# Nanobody designs against a bacterial DUF5615 domain-containing protein

Target sequence: MEPSVRFYTDEHISHAVAIYLRQRGVDVVTAVDAGLLGAIDEAHLSYAWKHRRVLVTRDSDFLGLNAAGHKHAGIAFVPRAISIGAVLRGLLIIHTVYSAREMRGRVEFVT

Starting nanobody, numbered sequentially along the chain: QVQLQESGGGLVQAGGSLRLSCAASGSISDFNYMGWYRQAPGKQRELVAVIAGPYTVYADSVKGRFTISRDNAKNTVYLQMDSLRPEDTAVYYCNAQRRFGPGDNYWGQGTQVTVSS

The predicted pose of the binder on its target:
């Protein structure tokens, strides 16, 4: 049985996203929950890796960290121009389609 | 097996332009995304631009100056670089991730861009 995708949202992702996903049974931790408000990008990525959570972010600096070879449990990148509804649908699709193992090291653009 | 071939690098004066090309073996519809990264000597590789479906993402340092685009018929991704500055000097790498399977990234060999003042 493959482990389900769980998320970690950085401080730039609306708290409403975490609330709606939790109502749908998806395990989400926020930067507030983790005590990482204002932390450097490497701390967010390290936390997500350690806790086997896909990082949800709008910050393109994380794409750079991926390219530089930093390990992670997956990155769900949220383009600036999409609605909260599209964000929610895209994250639910990732949760449904991928196992946690399949998301390891992967970058998915939420569309 | 994916092969990515960059071209279009060279020496240019500040304020000038270059257009980089990345030709892929096989269909670029097989990729989740394609993009450009760069690495200056002694620095980490950094994002320049990514194209994923209808979306583009740019590093803040290049917004308004660089444009990523693709031509699906030619299986090629382009980086149009305008208003070049000496700090844009780097080796530019084409990058792609397959749509399915593990999250492996594929990289081209790199092409040198040198911007003189």
């Amino acid at each position: 049985m493959e482990p389900s995708v769980r998320f970690y949202t950085d401080e730039h992702i609306s708290h409403a996203v975490a609330i709606y996903l939790r109502q749908r049974g998806v395990d989400v931790v926020t930067a507030v929950d983790a005590g990482l408000l204002g932390a450097i990008d490497e701390a967010h990525l390290s936390y997500a890796w350690k806790h086997r959570r896909v990082l949800v972010t709008r910050d393109s600096d994380f794409l750079g960290l991926n390219a530089a070879g930093h390990k992670h449990a997956g990155i769900a990148f949220v383009p600036r121009a999409i609605s909260i509804g599209a964000v929610l649908r895209g994250l639910l699709i990732i949760h449904t389609v991928y196992s946690a193992r399949e998301m390891r090291g992967r970058v998915e653009f939420v569309t | 097996q994916v092969q990515l071939q960059e071209s279009g690098g060279g020496l240019v004066q500040a304020g000038g332009s270059l257009r980089l090309s990345c030709a892929a073996s096989g269909s670029i519809s097989d990729f989740n995304y394609m993009g450009w990264y760069r690495q200056a000597p002694g620095k980490q590789r950094e994002l320049v631009a990514v194209i994923a479906g209808p979306y583009t993402v740019y590093a803040d340092s290049v917004k308004g100056r660089f444009t990523i685009s693709r031509d699906n018929a030619k299986n090629t991704v382009y980086l149009q670089m305008d208003s070049l500055r000496p700090e844009d000097t780097a080796v530019y790498y084409c990058n792609a991730q397959r749509r399915f399977g593990p999250g492996d990234n594929y990289w081209g060999q790199g092409t040198q861009v040198t911007v003189s003042s």

All structures and binding changes here are a computational model's predictions, not experimental observations.

Design 1. Swapping the binder's asparagine 32 to alanine does essentially nothing to predicted binding. In CDR1, Asn32 hydrogen-bonds to the target's Glu108 and Val107 backbone, while alanine makes no lasting contact. Those bonds appear dispensable in this setting, and the starting design remains the running best.

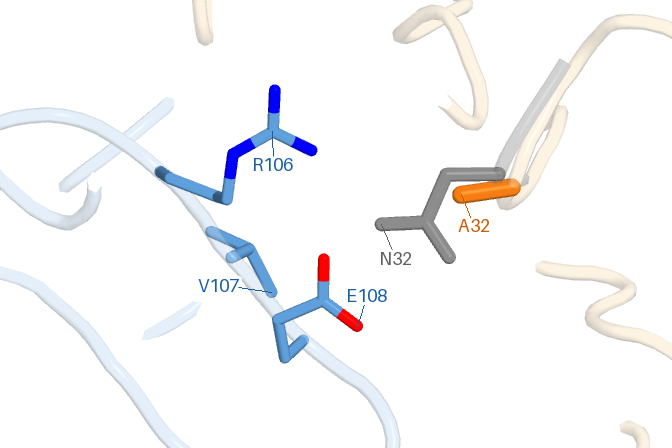
Asparagine 32 to alanine near Arg106, Val107 and Glu108, with the old side chain gray, the new one orange and target residues blue. These views use one predicted model apiece and draw its polar contacts as dashes; a bond that most other predictions lack is treated as absent in the text.

Design 2. With tyrosine 55 changed to phenylalanine, the binder is predicted to bind about as well as before. Either ring at this CDR2 position rests against the target's Pro79, Ile82 and Thr111, so the hydroxyl seems to add little. Tyr55 stays.

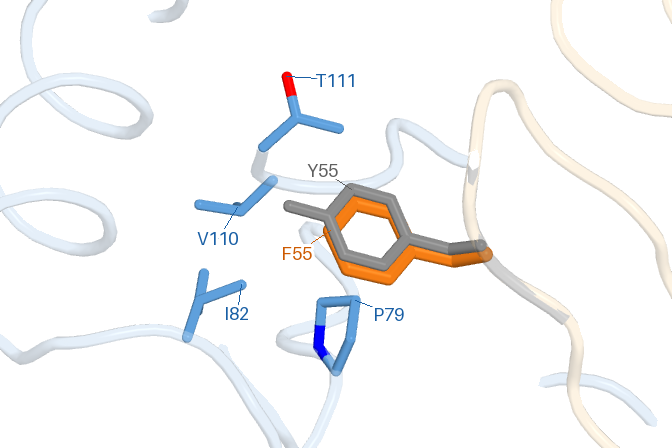
Tyrosine 55 to phenylalanine, with the target's Pro79, Ile82 and Thr111.

Design 3. Tyrosine 55 to valine gives a predicted improvement over the running best. Valine keeps the contact with the target's Pro79 but gives up Ile82 and Thr111, and the binder's Arg98 loses its backbone hydrogen bond to the target's Arg106. These losses do not explain the gain, though a compact hydrophobic side chain may fit here more easily than a ring. Val55 is carried forward.

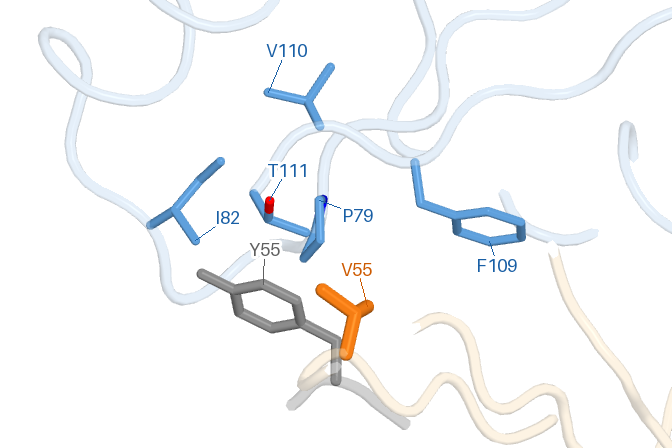
Tyrosine 55 to valine, with the target's Pro79, Ile82 and Thr111.

Design 4. Changing asparagine 32 to leucine sharply reduces predicted binding. Asn32 hydrogen-bonds to the backbone of the target's Val107, and with leucine the model cannot place the binder reliably. Since alanine was tolerated, the likelier problem is hydrophobic bulk beside a polar stretch of strand, rather than the missing bond alone. Asn32 stays.

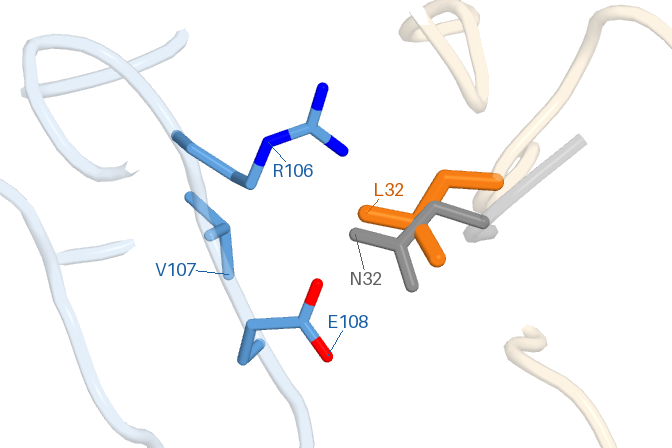
Asparagine 32 to leucine, with the target's Arg106, Val107 and Glu108.

Design 5. As for valine 55 to tryptophan, the binder ends up with weaker predicted binding. Tryptophan reaches beyond the target's Pro79 to Ile82 and Thr111, much as tyrosine and phenylalanine did. Touching more of this patch does not seem to pay, perhaps because a large ring is awkward to accommodate. Val55 stays.

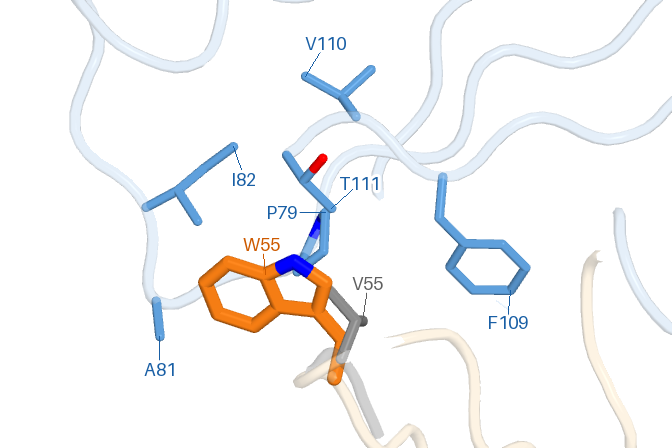
Valine 55 to tryptophan, with the target's Pro79, Ile82 and Thr111.

Design 6. Glutamine 97 to valine yields a binder predicted to be on par with the running best. In CDR3, Gln97 hydrogen-bonds to the target's Val107 backbone, whereas valine only grazes Arg106 and Val107. The binder shifts, and its Asn32 trades a bond with Val107 for contacts with Glu108 and Phe109. Its Tyr33 and Tyr37 lose hydrogen bonds to the target's Asn66 and Leu63 backbone, respectively. The gains and losses may cancel, and Gln97 stays.

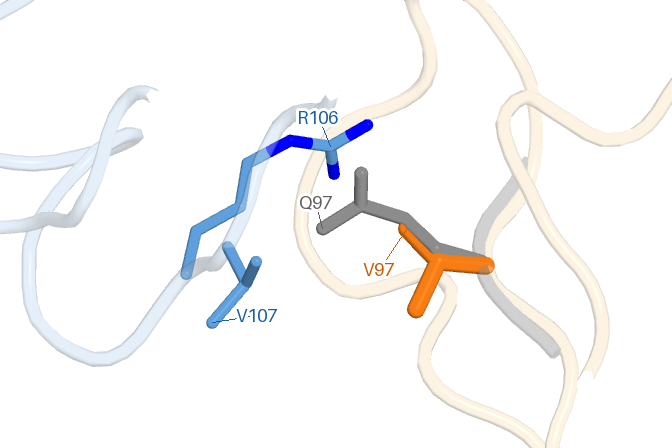
Glutamine 97 to valine near the target's Arg106 and Val107, with the old binder laid onto the new pose.

Design 7. Swapping tyrosine 33 to tryptophan improves predicted binding. Both CDR1 side chains lie against the target's Val107 and Phe109, but tryptophan replaces a hydrogen bond to Asn66 with one to the Val107 backbone. The indole plausibly suits this spot by covering hydrophobic surface while offering its NH to the strand. Elsewhere, the binder's Asn32 bonds to Glu108, Gln97 settles against Arg106, and Arg98 regains its backbone bond to Arg106. Trp33 is carried forward.

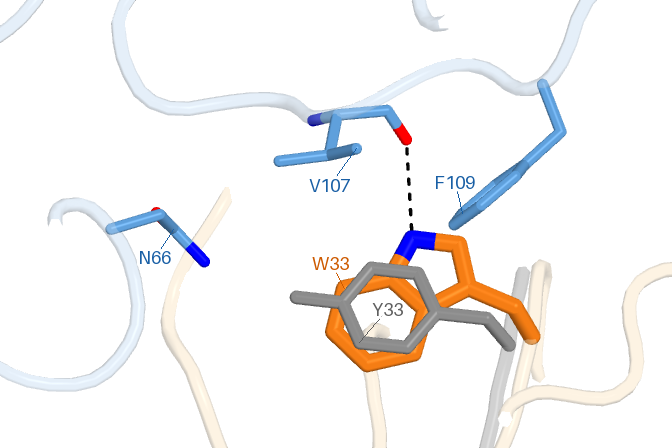
Tyrosine 33 to tryptophan, with the target's Asn66, Val107 and Phe109.

Design 8. With phenylalanine 31 changed to leucine, predicted binding is about the same as before. Neither side chain at this CDR1 position stays in touch with the target, which fits the lack of effect. The running best keeps Phe31.

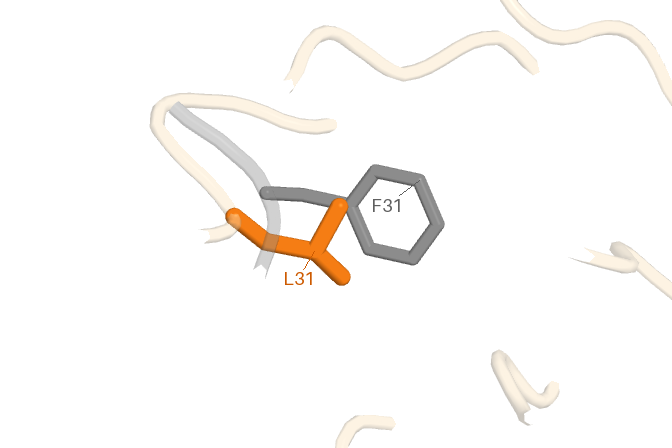
Phenylalanine 31 to leucine, with no target residue close enough to draw.

Design 9. Tryptophan 33 to arginine is predicted to make a far poorer binder than the running best. Trp33 covers the target's Val107 and Phe109 and bonds to the Val107 backbone, while the arginine variant has no dependable binding arrangement. Arginine can donate hydrogen bonds, but its charged, flexible side chain is probably a poor substitute for an aromatic ring on this hydrophobic surface. Trp33 stays.

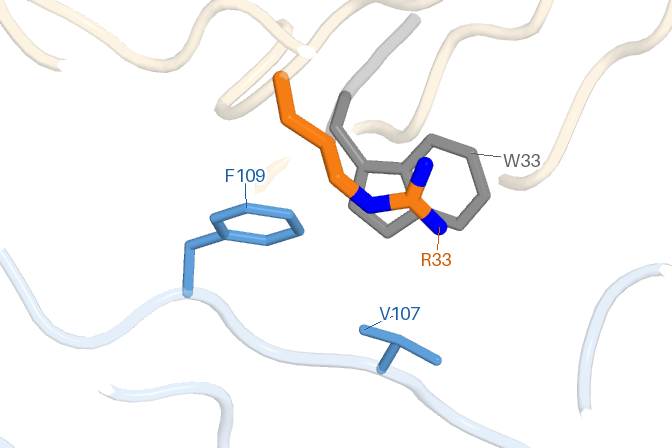
Tryptophan 33 to arginine, with the target's Val107 and Phe109.

Design 10. Swapping arginine 98 to threonine together with glycine 101 to glutamate greatly reduces predicted binding. Both original CDR3 residues hydrogen-bond through their backbones to the target's Arg106. Thr98 keeps its bond, but Glu101 only brushes Arg106 despite the opposite charge, and the binder's Val57 loses contact with the target's Phe109. The loop may need glycine's flexibility, although the two effects cannot be separated. Neither swap is kept.

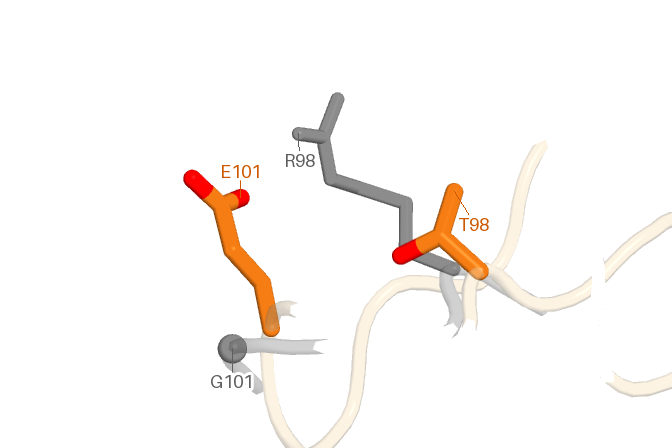
Arginine 98 to threonine and glycine 101 to glutamate, with no target residue close enough to draw.

Design 11. As for proline 102 to asparagine, the binder is expected to bind about as well as before. This CDR3 position exchanges a glancing contact with the target's Arg106 for an equally faint one with Arg104. It appears peripheral, and Pro102 stays.

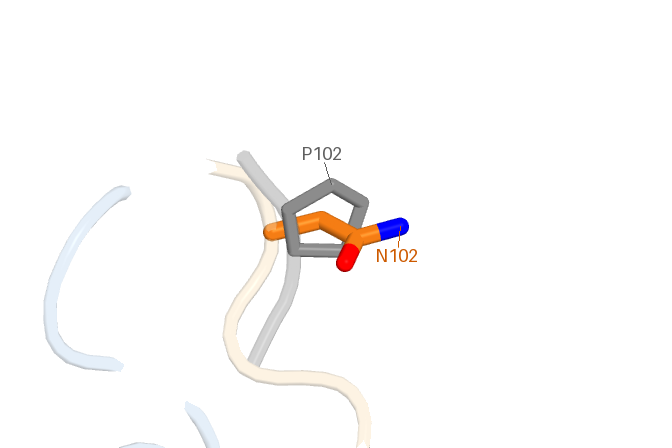
Proline 102 to asparagine, with no target residue close enough to draw.

Design 12. Arginine 99 to tyrosine makes a poorer binder than the running best, by the model's estimate. The backbone hydrogen bond from this CDR3 position to the target's Arg106 survives, so the contacts do not explain the decline. Arg99 stays.

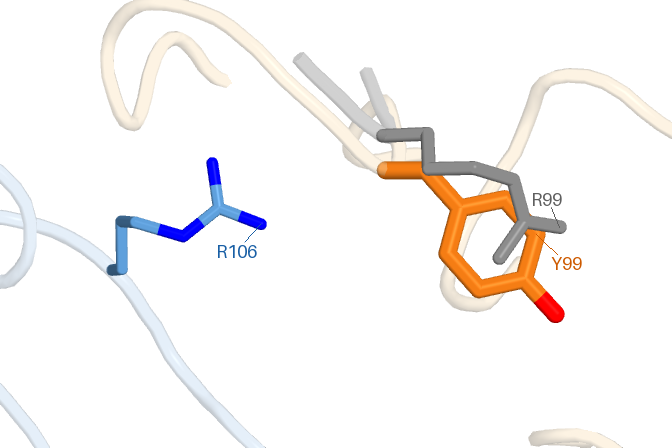
Arginine 99 to tyrosine, with the target's Arg106.

Design 13. Changing asparagine 105 to tyrosine reduces predicted binding. In CDR3, Asn105 only skims the target's Asn66 and Ala67. Tyrosine hydrogen-bonds to Asn66 and to the backbone of the target's Gly105, and also presses against that glycine. The added contacts do not account for the result, though fitting the ring may strain the loop. The binder keeps Asn105.

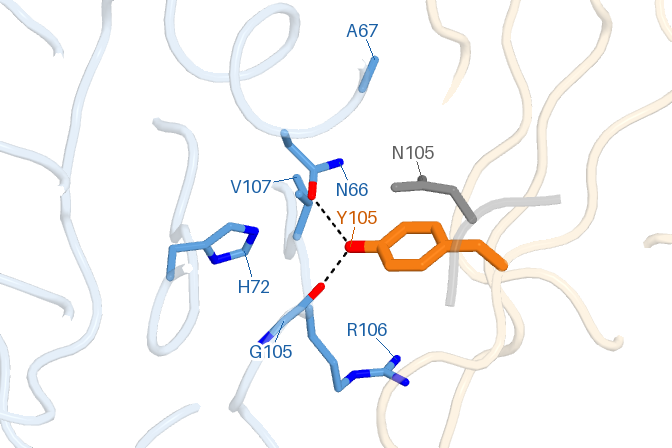
Asparagine 105 to tyrosine, with the target's Asn66, Ala67 and Gly105.

Design 14. With valine 55 changed to tyrosine and arginine 98 to proline, the binder ends up with much weaker predicted binding. Tyr55 touches the target's Pro79 and Thr111, as Val55 does in the running best, and Pro98 keeps the backbone bond to Arg106. The binder's Arg99 gains a backbone bond to the target's Tyr98, while its Val57 loses contact with Phe109. Tyrosine already trailed valine at position 55, and proline may constrain CDR3, but their shares of the loss are unknown. Neither swap is kept.

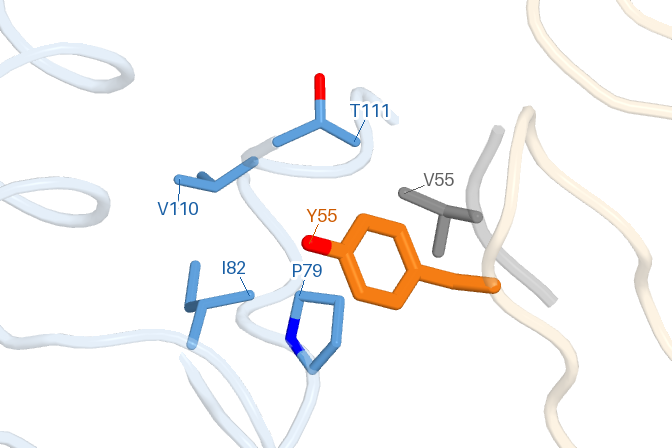
Valine 55 to tyrosine, with the target's Pro79, Ile82 and Thr111.

Design 15. Phenylalanine 31 to leucine plus asparagine 32 to alanine gives a predicted drop from the running best. Position 31 remains clear of the target, and Ala32 forfeits the hydrogen bonds to the target's Glu108 and Val107 backbone. The binder's Arg99 gains a backbone bond to the target's Tyr98. Each swap was neutral alone, but alanine was tried before Val55 and Trp33 arrived, so either Asn32 matters more now or the swaps interact. Neither is kept.

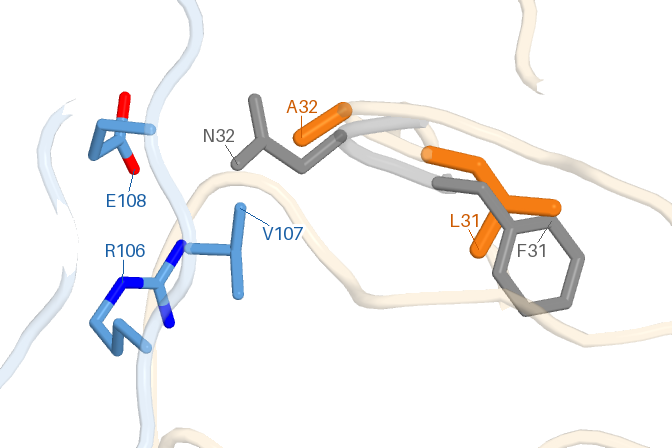
Asparagine 32 to alanine and phenylalanine 31 to leucine, with the target's Arg106, Val107 and Glu108.

Design 16. Swapping phenylalanine 31 to leucine together with methionine 34 to valine improves predicted binding. Neither CDR1 position has a lasting target contact before or after, so the contacts offer no explanation. Leu31 alone was neutral, which points to Val34 or the combination, perhaps acting through the shape of the loop that carries Asn32 and Trp33. Both swaps are carried forward.

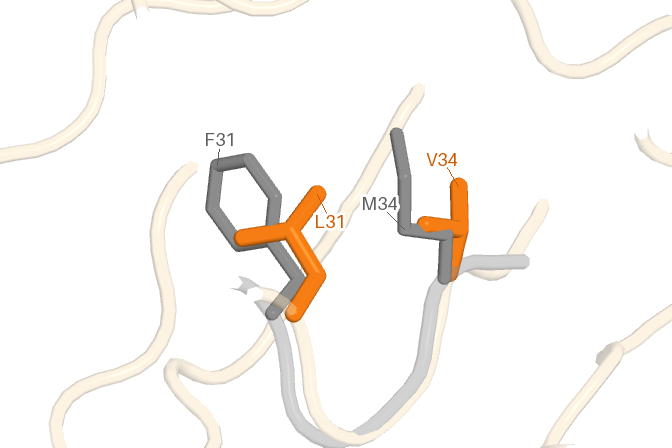
Phenylalanine 31 to leucine and methionine 34 to valine, with no target residue close enough to draw.

Design 16 is the best overall, differing from the start by Leu31, Trp33, Val34 and Val55. It is predicted to bind far better than the starting nanobody, and the model is confident in its interface.

Final sequence: QVQLQESGGGLVQAGGSLRLSCAASGSISDLNWVGWYRQAPGKQRELVAVIAGPVTVYADSVKGRFTISRDNAKNTVYLQMDSLRPEDTAVYYCNAQRRFGPGDNYWGQGTQVTVSS

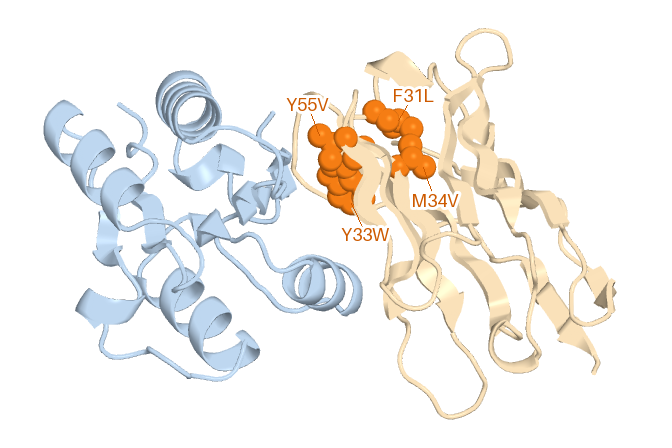
The whole final complex, with the target pale blue, the binder pale orange and the side chains that differ from the start as orange spheres.

The predictions favor a binder centered on the target's stretch from Arg106 to Phe109. Binder position 33 wants an aromatic side chain, with tryptophan the best of those tried, to cover Val107 and Phe109 and bond to the Val107 backbone. Beside it, the small, polar Asn32 bonds to the same backbone and to Glu108. In CDR3, Gln97 meets Arg106 and Val107, although valine is tolerated there, and the backbones of Arg98, Arg99 and Gly101 hold Arg106. In CDR2, compact valine is preferred at position 55, against the target's Pro79 and Thr111. Away from the contact surface, the pairing of Leu31 and Val34 is favored.

The modelled interface also includes positions that were never varied. The binder's Val50 and Ala52 meet the target's Phe109, Pro54 meets Thr111, and Val57 meets Phe77. Framework residues Tyr37 and Trp107 lie against the target's helical Ala67, with Tyr37 also bonding to the Leu63 backbone.

The predictions argue against leucine at binder position 32, arginine at 33, aromatic rings at 55, and tyrosine at 99 or 105. They also urge caution at 98 and 101, which were changed only in paired swaps that fared very poorly. Extra contacts alone are an unreliable guide on this target, since the larger side chains at 55 and 105 touch more of it yet lower predicted binding.